Researcher: A phenylalanine sits beside a tryptophan on a target loop, amid lysines and arginines. The target is a GIY-YIG domain-containing protein from a marine metagenome, possibly just one domain of it.

Target: MASSNCGIYQIRIRVYKICSVPIGKLGTFTFPEGQYTYTGRARKNLTQRIDRHRRFDKKCFWHIDYFLKNENIKIQDINIISQNSTDECIENQKLLQKHASIVAQGFGATDCQNDCGANLLYLNT

Starting minibinder: SRRELREAKKSLIEKADDFARRAGQKTLEERYGLSVDDPNVLDAIHRFLNELMDEIDSEFWPEVEKLMDEYRDVANMYEELERQQ

Predicted complex (target, then binder):
């Protein structure tokens, strides 16, 4: 079975200081200080994708790469939450229902099946 | 110019399609049924490159990252022409 290195993961991220960050061609957004969650999906190369998120010295490809490049923004941890890669939008919707909000509309939206608006969410707590 | 933009889009599609074929993956037209003249083709190219990153072995990611850099150059050219109108 070739599906063993796949799944849905969540990156817990802290913004230590309000900052304006250009996110590729999506725009430049002001991110308030606080906790954020990025929900990602890998149909292949899950561990390699996660390892790449932790590296600082890399070319920006995904929107999350631009976000994580800022010196005021740090990964807290990364958790694999499902081995079923079709659950990404469901997990993101759960956070939206629990007081999360969108700062950068369209962040990572090419992968969202239910028009979630963004897969990077600001957690109001 | 619009002519330069069309040629830049065409060149990028050819490079991305050539990479996709070498990697055993479907081309832009096979995935979306779009051509260089489709008004949605820039969005389609962006989606295509994202799908390629999901499909190929990670050792080949630098090639797709390079194509993404070229995509951004073409997208910047498009935005500049939009401002001039």
């Amino acid at each position: 079975m070739a599906s063993s290195n796949c799944g849905i993961y969540q990156i817990r991220i802290r913004v230590y200081k309000i900052c304006s960050v250009p996110i590729g061609k999506l725009g430049t957004f002001t991110f308030p200080e606080g906790q954020y969650t990025y929900t990602g999906r890998a149909r292949k190369n899950l561990t390699q994708r996660i390892d790449r998120h932790r590296r600082f010295d890399k070319k920006c490809f995904w929107h999350i790469d631009y976000f994580l490049k800022n010196e005021n923004i740090k990964i807290q941890d990364i958790n694999i939450i499902s081995q079923n890669s079709t659950d990404e939008c469901i997990e993101n919707q759960k956070l939206l229902q629990k007081h999360a909000s969108i700062v950068a509309q369209g962040f990572g939206a090419t992968d969202c099946q239910n028009d979630c608006g963004a897969n990077l969410l600001y957690l109001n707590t | 110019s619009r002519r330069e933009l069309r040629e830049a889009k065409k060149s990028l599609i050819e490079k991305a399609d050539d990479f996709a074929r070498r990697a055993g993956q479907k081309t832009l037209e096979e995935r979306y049924g779009l051509s260089v003249d489709d008004p949605n083709v820039l969005d389609a190219i962006h989606r295509f490159l994202n799908e390629l990153m999901d499909e190929i072995d990670s050792e080949f990611w630098p090639e797709v990252e390079k194509l993404m850099d070229e995509y951004r150059d073409v997208a910047n050219m498009y935005e500049e022409l939009e401002r001039q109108q």

Modeller: Every structure and change in binding here is computed, and none is measured.

Researcher: Trial 1 makes E65->D and R72->Q in binder helix 4. E65 pairs with target R52 and lies against K59 and F61, while R72 hydrogen-bonds to Y66 and the backbone of C60 and F61. What happens?

Modeller: Predicted binding is weaker, so the starting design remains the current lead. D65 touches only target K59, and Q72 has no steady partner. Both shorter side chains may lack reach.

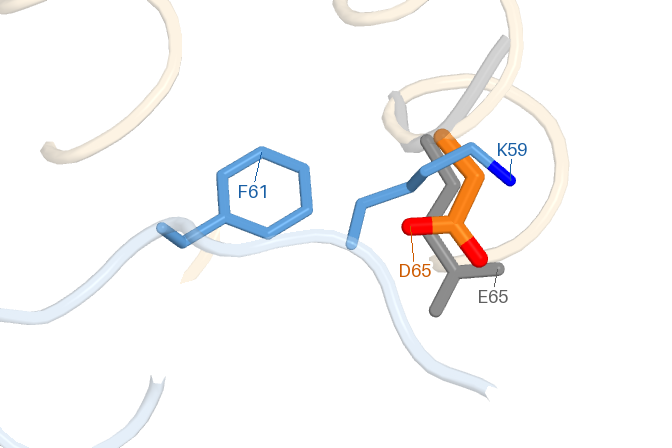
E65->D near target K59 and F61, with the old side chain gray, the new one orange and target residues blue. Throughout, dashed lines are the polar contacts of just the one model drawn; the text goes by what most predictions agree on, which may be fewer bonds.

Researcher: Trial 2 tries D54->R in helix 3 and Y71->F in helix 4. D54 forms salt bridges with target R43 and R49; Y71 has no lasting contact.

Modeller: The pair is expected to reduce affinity sharply and is dropped. The binder cannot be placed reliably, but an arginine facing two others would plausibly be repelled.

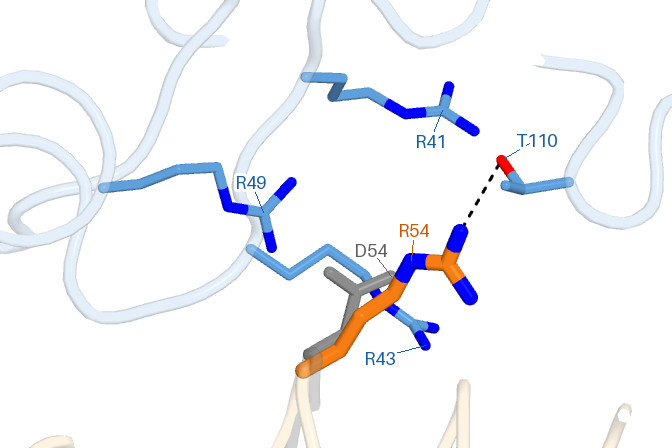
D54->R with target R41, R43 and R49.

Researcher: Trial 3 combines D69->E and Y71->W in helix 4. D69 pairs with target K59, and Y71 is still unengaged.

Modeller: The modelled interface improves, making this the current lead. E69 keeps the salt bridge and also rests against K59, while W71 reaches target K25. Binder L49 meets target F61, though R72 loses some contacts. Added nonpolar contact may explain the gain, but neither mutation can be credited alone.

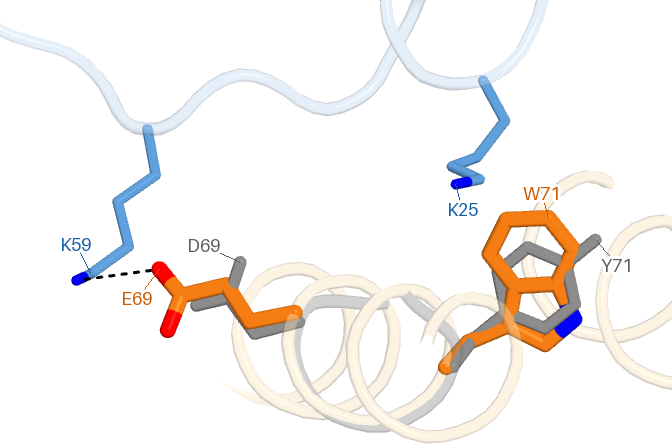
D69->E and Y71->W with target K25 and K59.

Researcher: Trial 4 brings K9->Q in helix 1, with N50->D and M53->A in helix 3. K9 has no target partner, N50 touches target F61 and hydrogen-bonds to T110, and M53 lies on F61 and W62.

Modeller: This is a better predicted binder and becomes the current lead. Q9 stays unengaged. D50 hydrogen-bonds to target W62, while A53 touches that ring and bonds through its backbone to N45. Binder H46 now engages target F61, and binder D43 pairs with K25. Helix 3 seems to settle differently, outweighing contacts lost by binder S58 and W61.

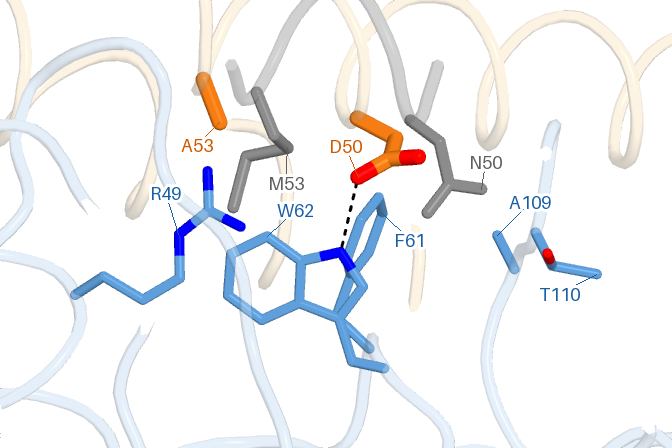
N50->D and M53->A with target R49, F61, W62 and T110.

Researcher: Trial 5 applies D50->N and A53->M, keeping Q9. D50 currently bonds to target W62, and A53 meets W62 and N45.

Modeller: Reverting is predicted to destabilize the complex, so D50 and A53 stay. The earlier contacts return, and those of binder D43 and H46 vanish. That ties the previous gain to the helix 3 pair, without separating the two.

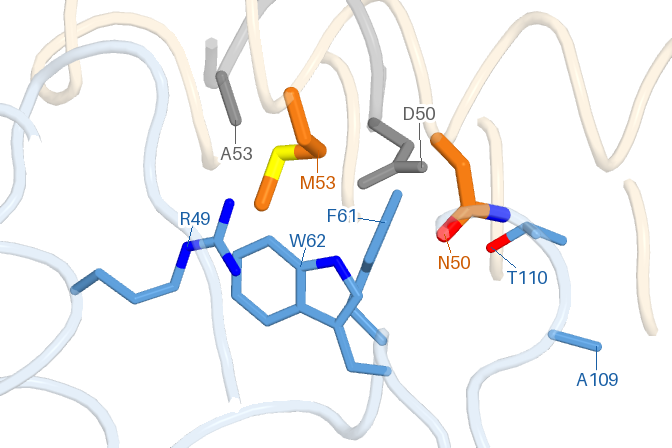
D50->N and A53->M with target R49, F61, W62 and T110.

Researcher: What about trial 6, A44->G in helix 3 and A75->V in helix 4? Neither alanine holds a target contact.

Modeller: Predicted binding is essentially unchanged, and the current lead stands. Neither replacement engages the target, which probably explains the indifference.

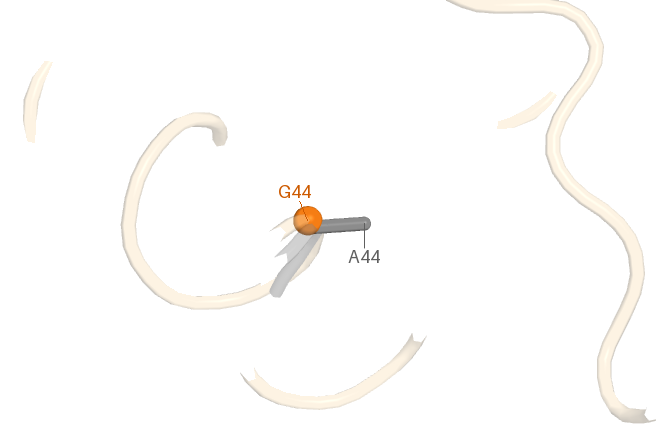
A44->G, with no target residue close enough to draw.

Researcher: Trial 7 makes W61->H and M68->W in helix 4. Binder W61 rests on target N45, Q48 and R49, and M68 on R52, F61 and W62.

Modeller: The result is a far poorer predicted binder, and is discarded. With no trustworthy placement, I can only infer that histidine covers too little surface, or that tryptophan crowds the space a flexible methionine fills.

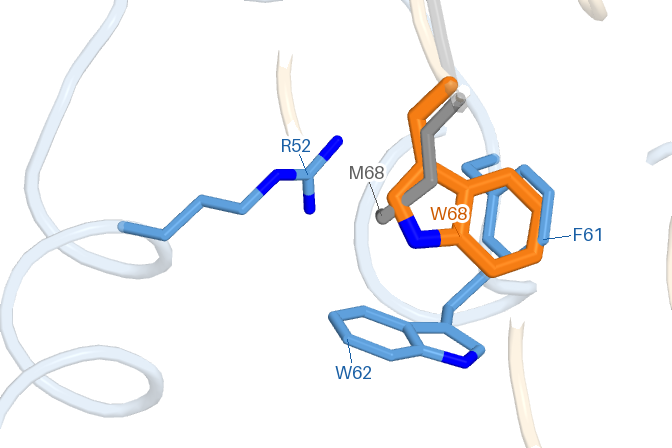
M68->W overlaid on the earlier pose, with target R52, F61 and W62.

Researcher: Trial 8 lengthens two acids through D50->E and D57->E. D50 bonds to target W62, and D57, in the loop between helices 3 and 4, pairs with K44.

Modeller: Predicted binding is much weaker, so both aspartates remain. The pose is uncertain. Since charge is preserved, the extra methylene may misplace one or both carboxylates.

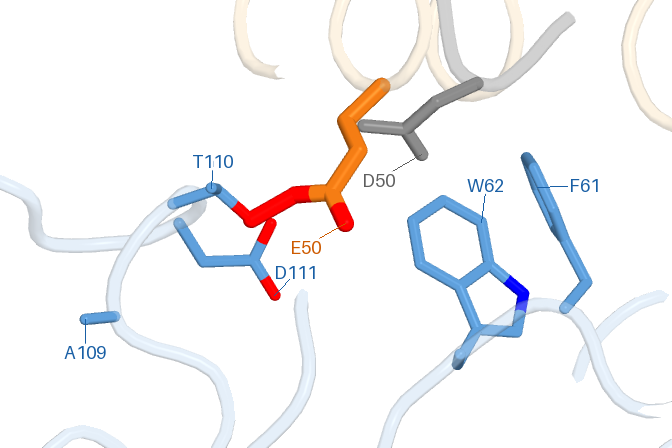
D50->E with target F61, W62 and T110.

Researcher: Trial 9 puts D43->L and A53->L into helix 3. D43 pairs with target K25; A53 meets N45 and W62.

Modeller: The modelled interface holds about level, and neither is adopted. L53 keeps alanine's contacts, so this position need not be tiny. L43 loses the salt bridge, but binder E82 picks up K25 and D50 pairs with target R49, perhaps compensating.

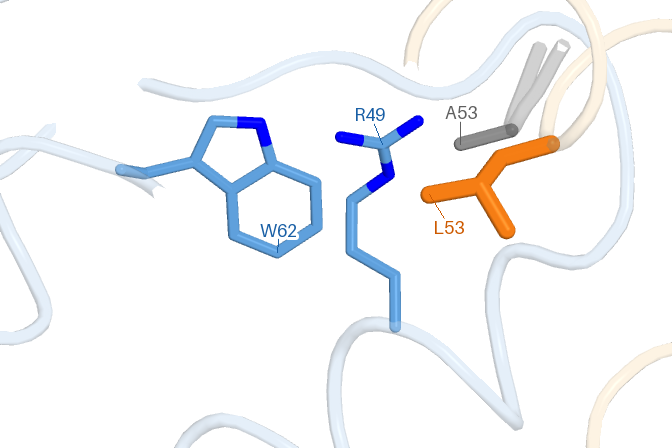
A53->L with target R49 and W62.

Researcher: Trial 10 has D54->G and E55->V at the end of helix 3. D54 grips target R43 and R49, and E55 makes a backbone hydrogen bond to K44.

Modeller: The modelled interface deteriorates badly, and the current lead stays. Both positions disengage, and binder A53 loses its bond to N45. Removing acids beside basic residues is a likely cause, and glycine and valine may also unsettle the helix.

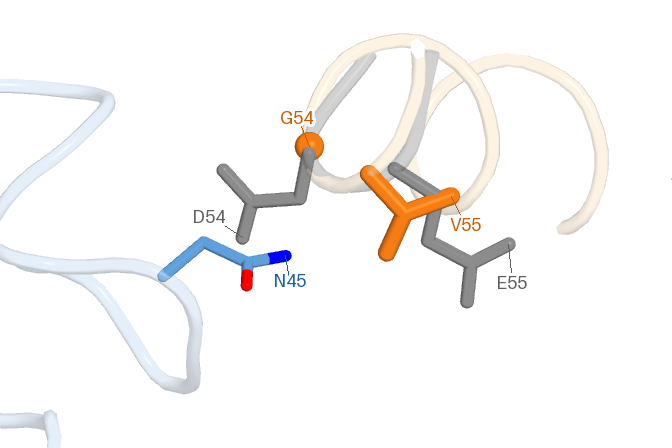
D54->G and E55->V with target N45, the old binder overlaid on the new pose.

Researcher: Trial 11 tests S58->A and M68->L in helix 4. S58 only grazes target N45 and Q48, whereas M68 sits against R52, F61 and W62.

Modeller: These are predicted to destabilize the complex severely, and are set aside. No dependable pose emerges. Branched leucine may fit less well than methionine, though losing serine at the helix's start could also matter.

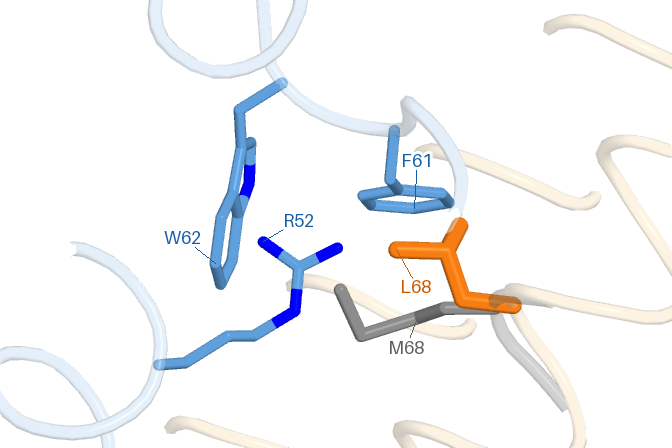
M68->L overlaid on the earlier pose, with target R52, F61 and W62.

Researcher: Trial 12 removes two charges with E65->Q and R72->V. In the current lead, E65 lies on target R52 and pairs with R55; R72 touches K59 and C60 and bonds to Y66.

Modeller: Expected affinity barely moves, so the current lead is retained. Q65 hydrogen-bonds to target R52, and V72 nestles against K59 and F61. These contacts apparently offset the lost ones, suggesting neither charge is essential.

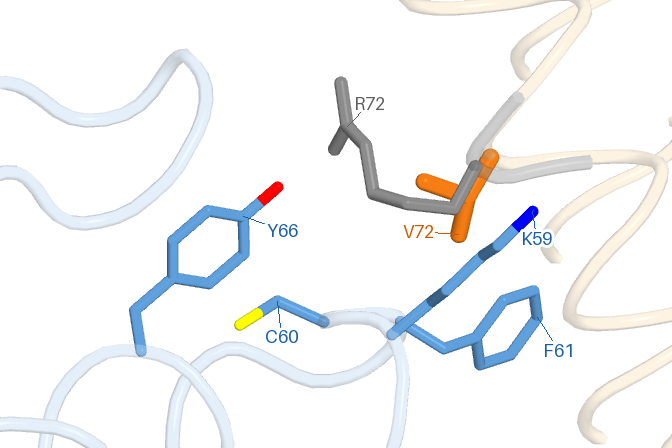
R72->V with target K59, C60, F61 and Y66.

Researcher: Trial 13 makes H46->L and D50->M in helix 3. H46 touches target F61 and bonds to its backbone, while D50 bonds to W62.

Modeller: Predicted binding is far weaker, and the variant is dropped. Its placement is unreliable, but neither replacement can readily reproduce those hydrogen bonds. Even this aromatic patch seems to need polar partners.

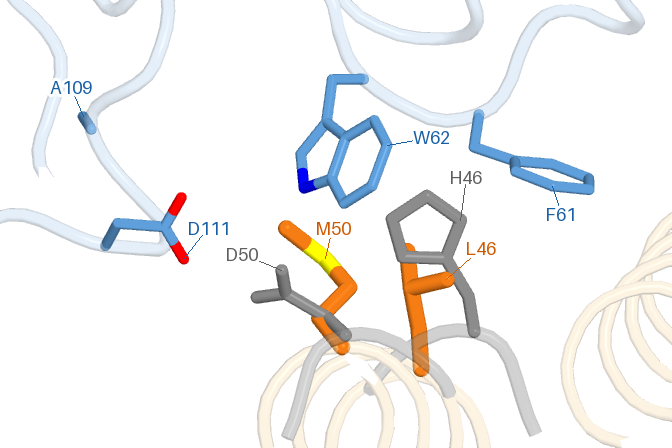
H46->L and D50->M with target F61 and W62.

Researcher: Trial 14 pairs D54->N with I56->E in the loop. D54 has its salt bridges to target R43 and R49, and I56 bonds through its backbone to N45.

Modeller: They are expected to reduce affinity, so neither is kept. N54 still hydrogen-bonds to R49 and the R43 backbone, and E56 preserves the N45 bond. The missing salt bridges are the likeliest cost, though E56 may contribute.

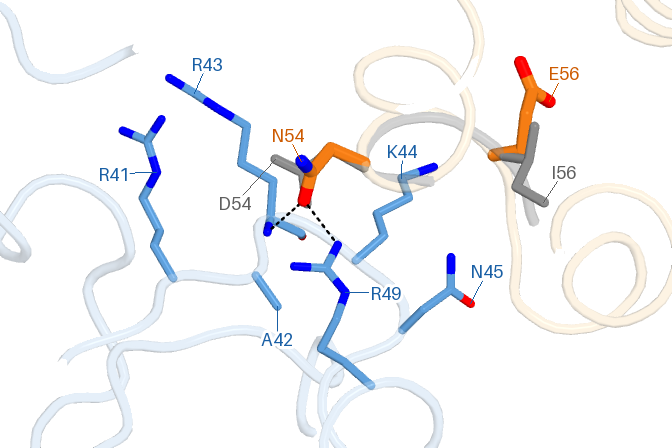
D54->N and I56->E with target R43, N45 and R49.

Researcher: Trial 15 tries H46->W and M68->L. Both original residues touch target F61, with H46 bonding to its backbone and M68 also reaching R52 and W62.

Modeller: This is a much poorer predicted binder, leaving the current lead in place. W46 lies on target W62 without the backbone bond, and L68 loses R52. Binder D43, L49 and A53 also shed contacts, suggesting that helix 3 shifts.

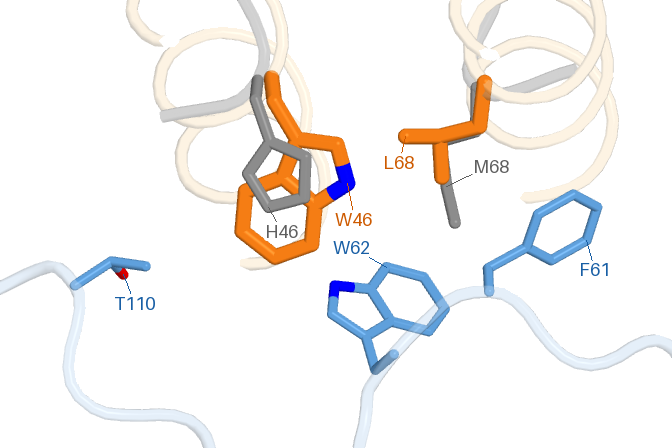
H46->W and M68->L with target F61 and W62, the old binder overlaid on the new pose.

Researcher: Trial 16 makes I56->M and R72->K. I56 has its backbone bond to target N45, and R72 meets K59, C60 and Y66.

Modeller: The modelled interface deteriorates greatly, and both are rejected. M56 keeps the bond, while K72 merely brushes C60 and Y66. Lysine may offer neither arginine's hydrogen bond nor valine's packing, but the contacts don't fully explain so large a loss.

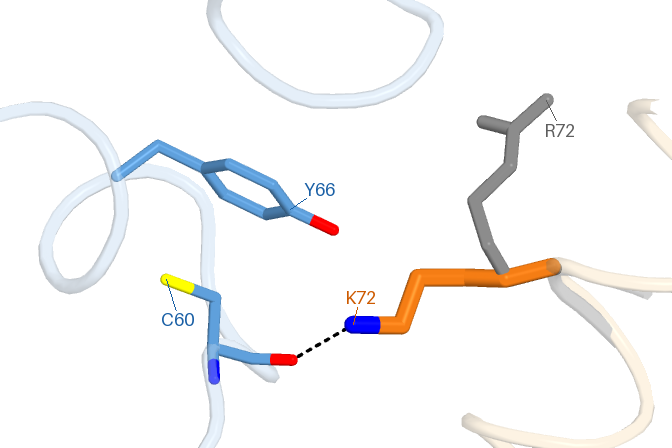
R72->K with target C60 and Y66, the old binder overlaid on the new pose.

Researcher: Which design is best overall?

Modeller: The one from trial 4, carrying K9->Q, N50->D, M53->A, D69->E and Y71->W. Its predicted binding is far stronger than the starting design's, and its interface is modelled with confidence.

Final design: SRRELREAQKSLIEKADDFARRAGQKTLEERYGLSVDDPNVLDAIHRFLDELADEIDSEFWPEVEKLMEEWRDVANMYEELERQQ

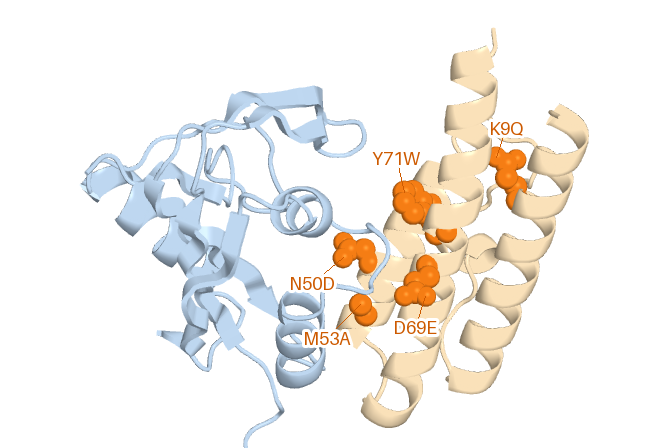
The final complex, with the target pale blue, the binder pale orange and changed side chains as orange spheres.

Researcher: What does this target want from a binder?

Modeller: The predictions favor nonpolar cover around target F61 and W62, from binder L49, A53, M68 and W71, with hydrogen bonds from H46 and D50. Binder W61 adds a broad ring against target N45, Q48 and R49. Acids suit the basic surroundings: binder D54 faces R43 and R49, D57 faces K44, and E69 and D73 lie by K59. The binder's backbone at 53, 55 and 56 holds target K44 and N45.

Binder positions 43, 53, 65 and 72 accept some substitutions, but not all at 65 and 72. Because mutations come in groups, individual blame is uncertain. Still, the predictions argue against neutralizing or reversing D54, replacing M68, lengthening D50 and D57 together, or giving up the hydrogen bonds at 46 and 50.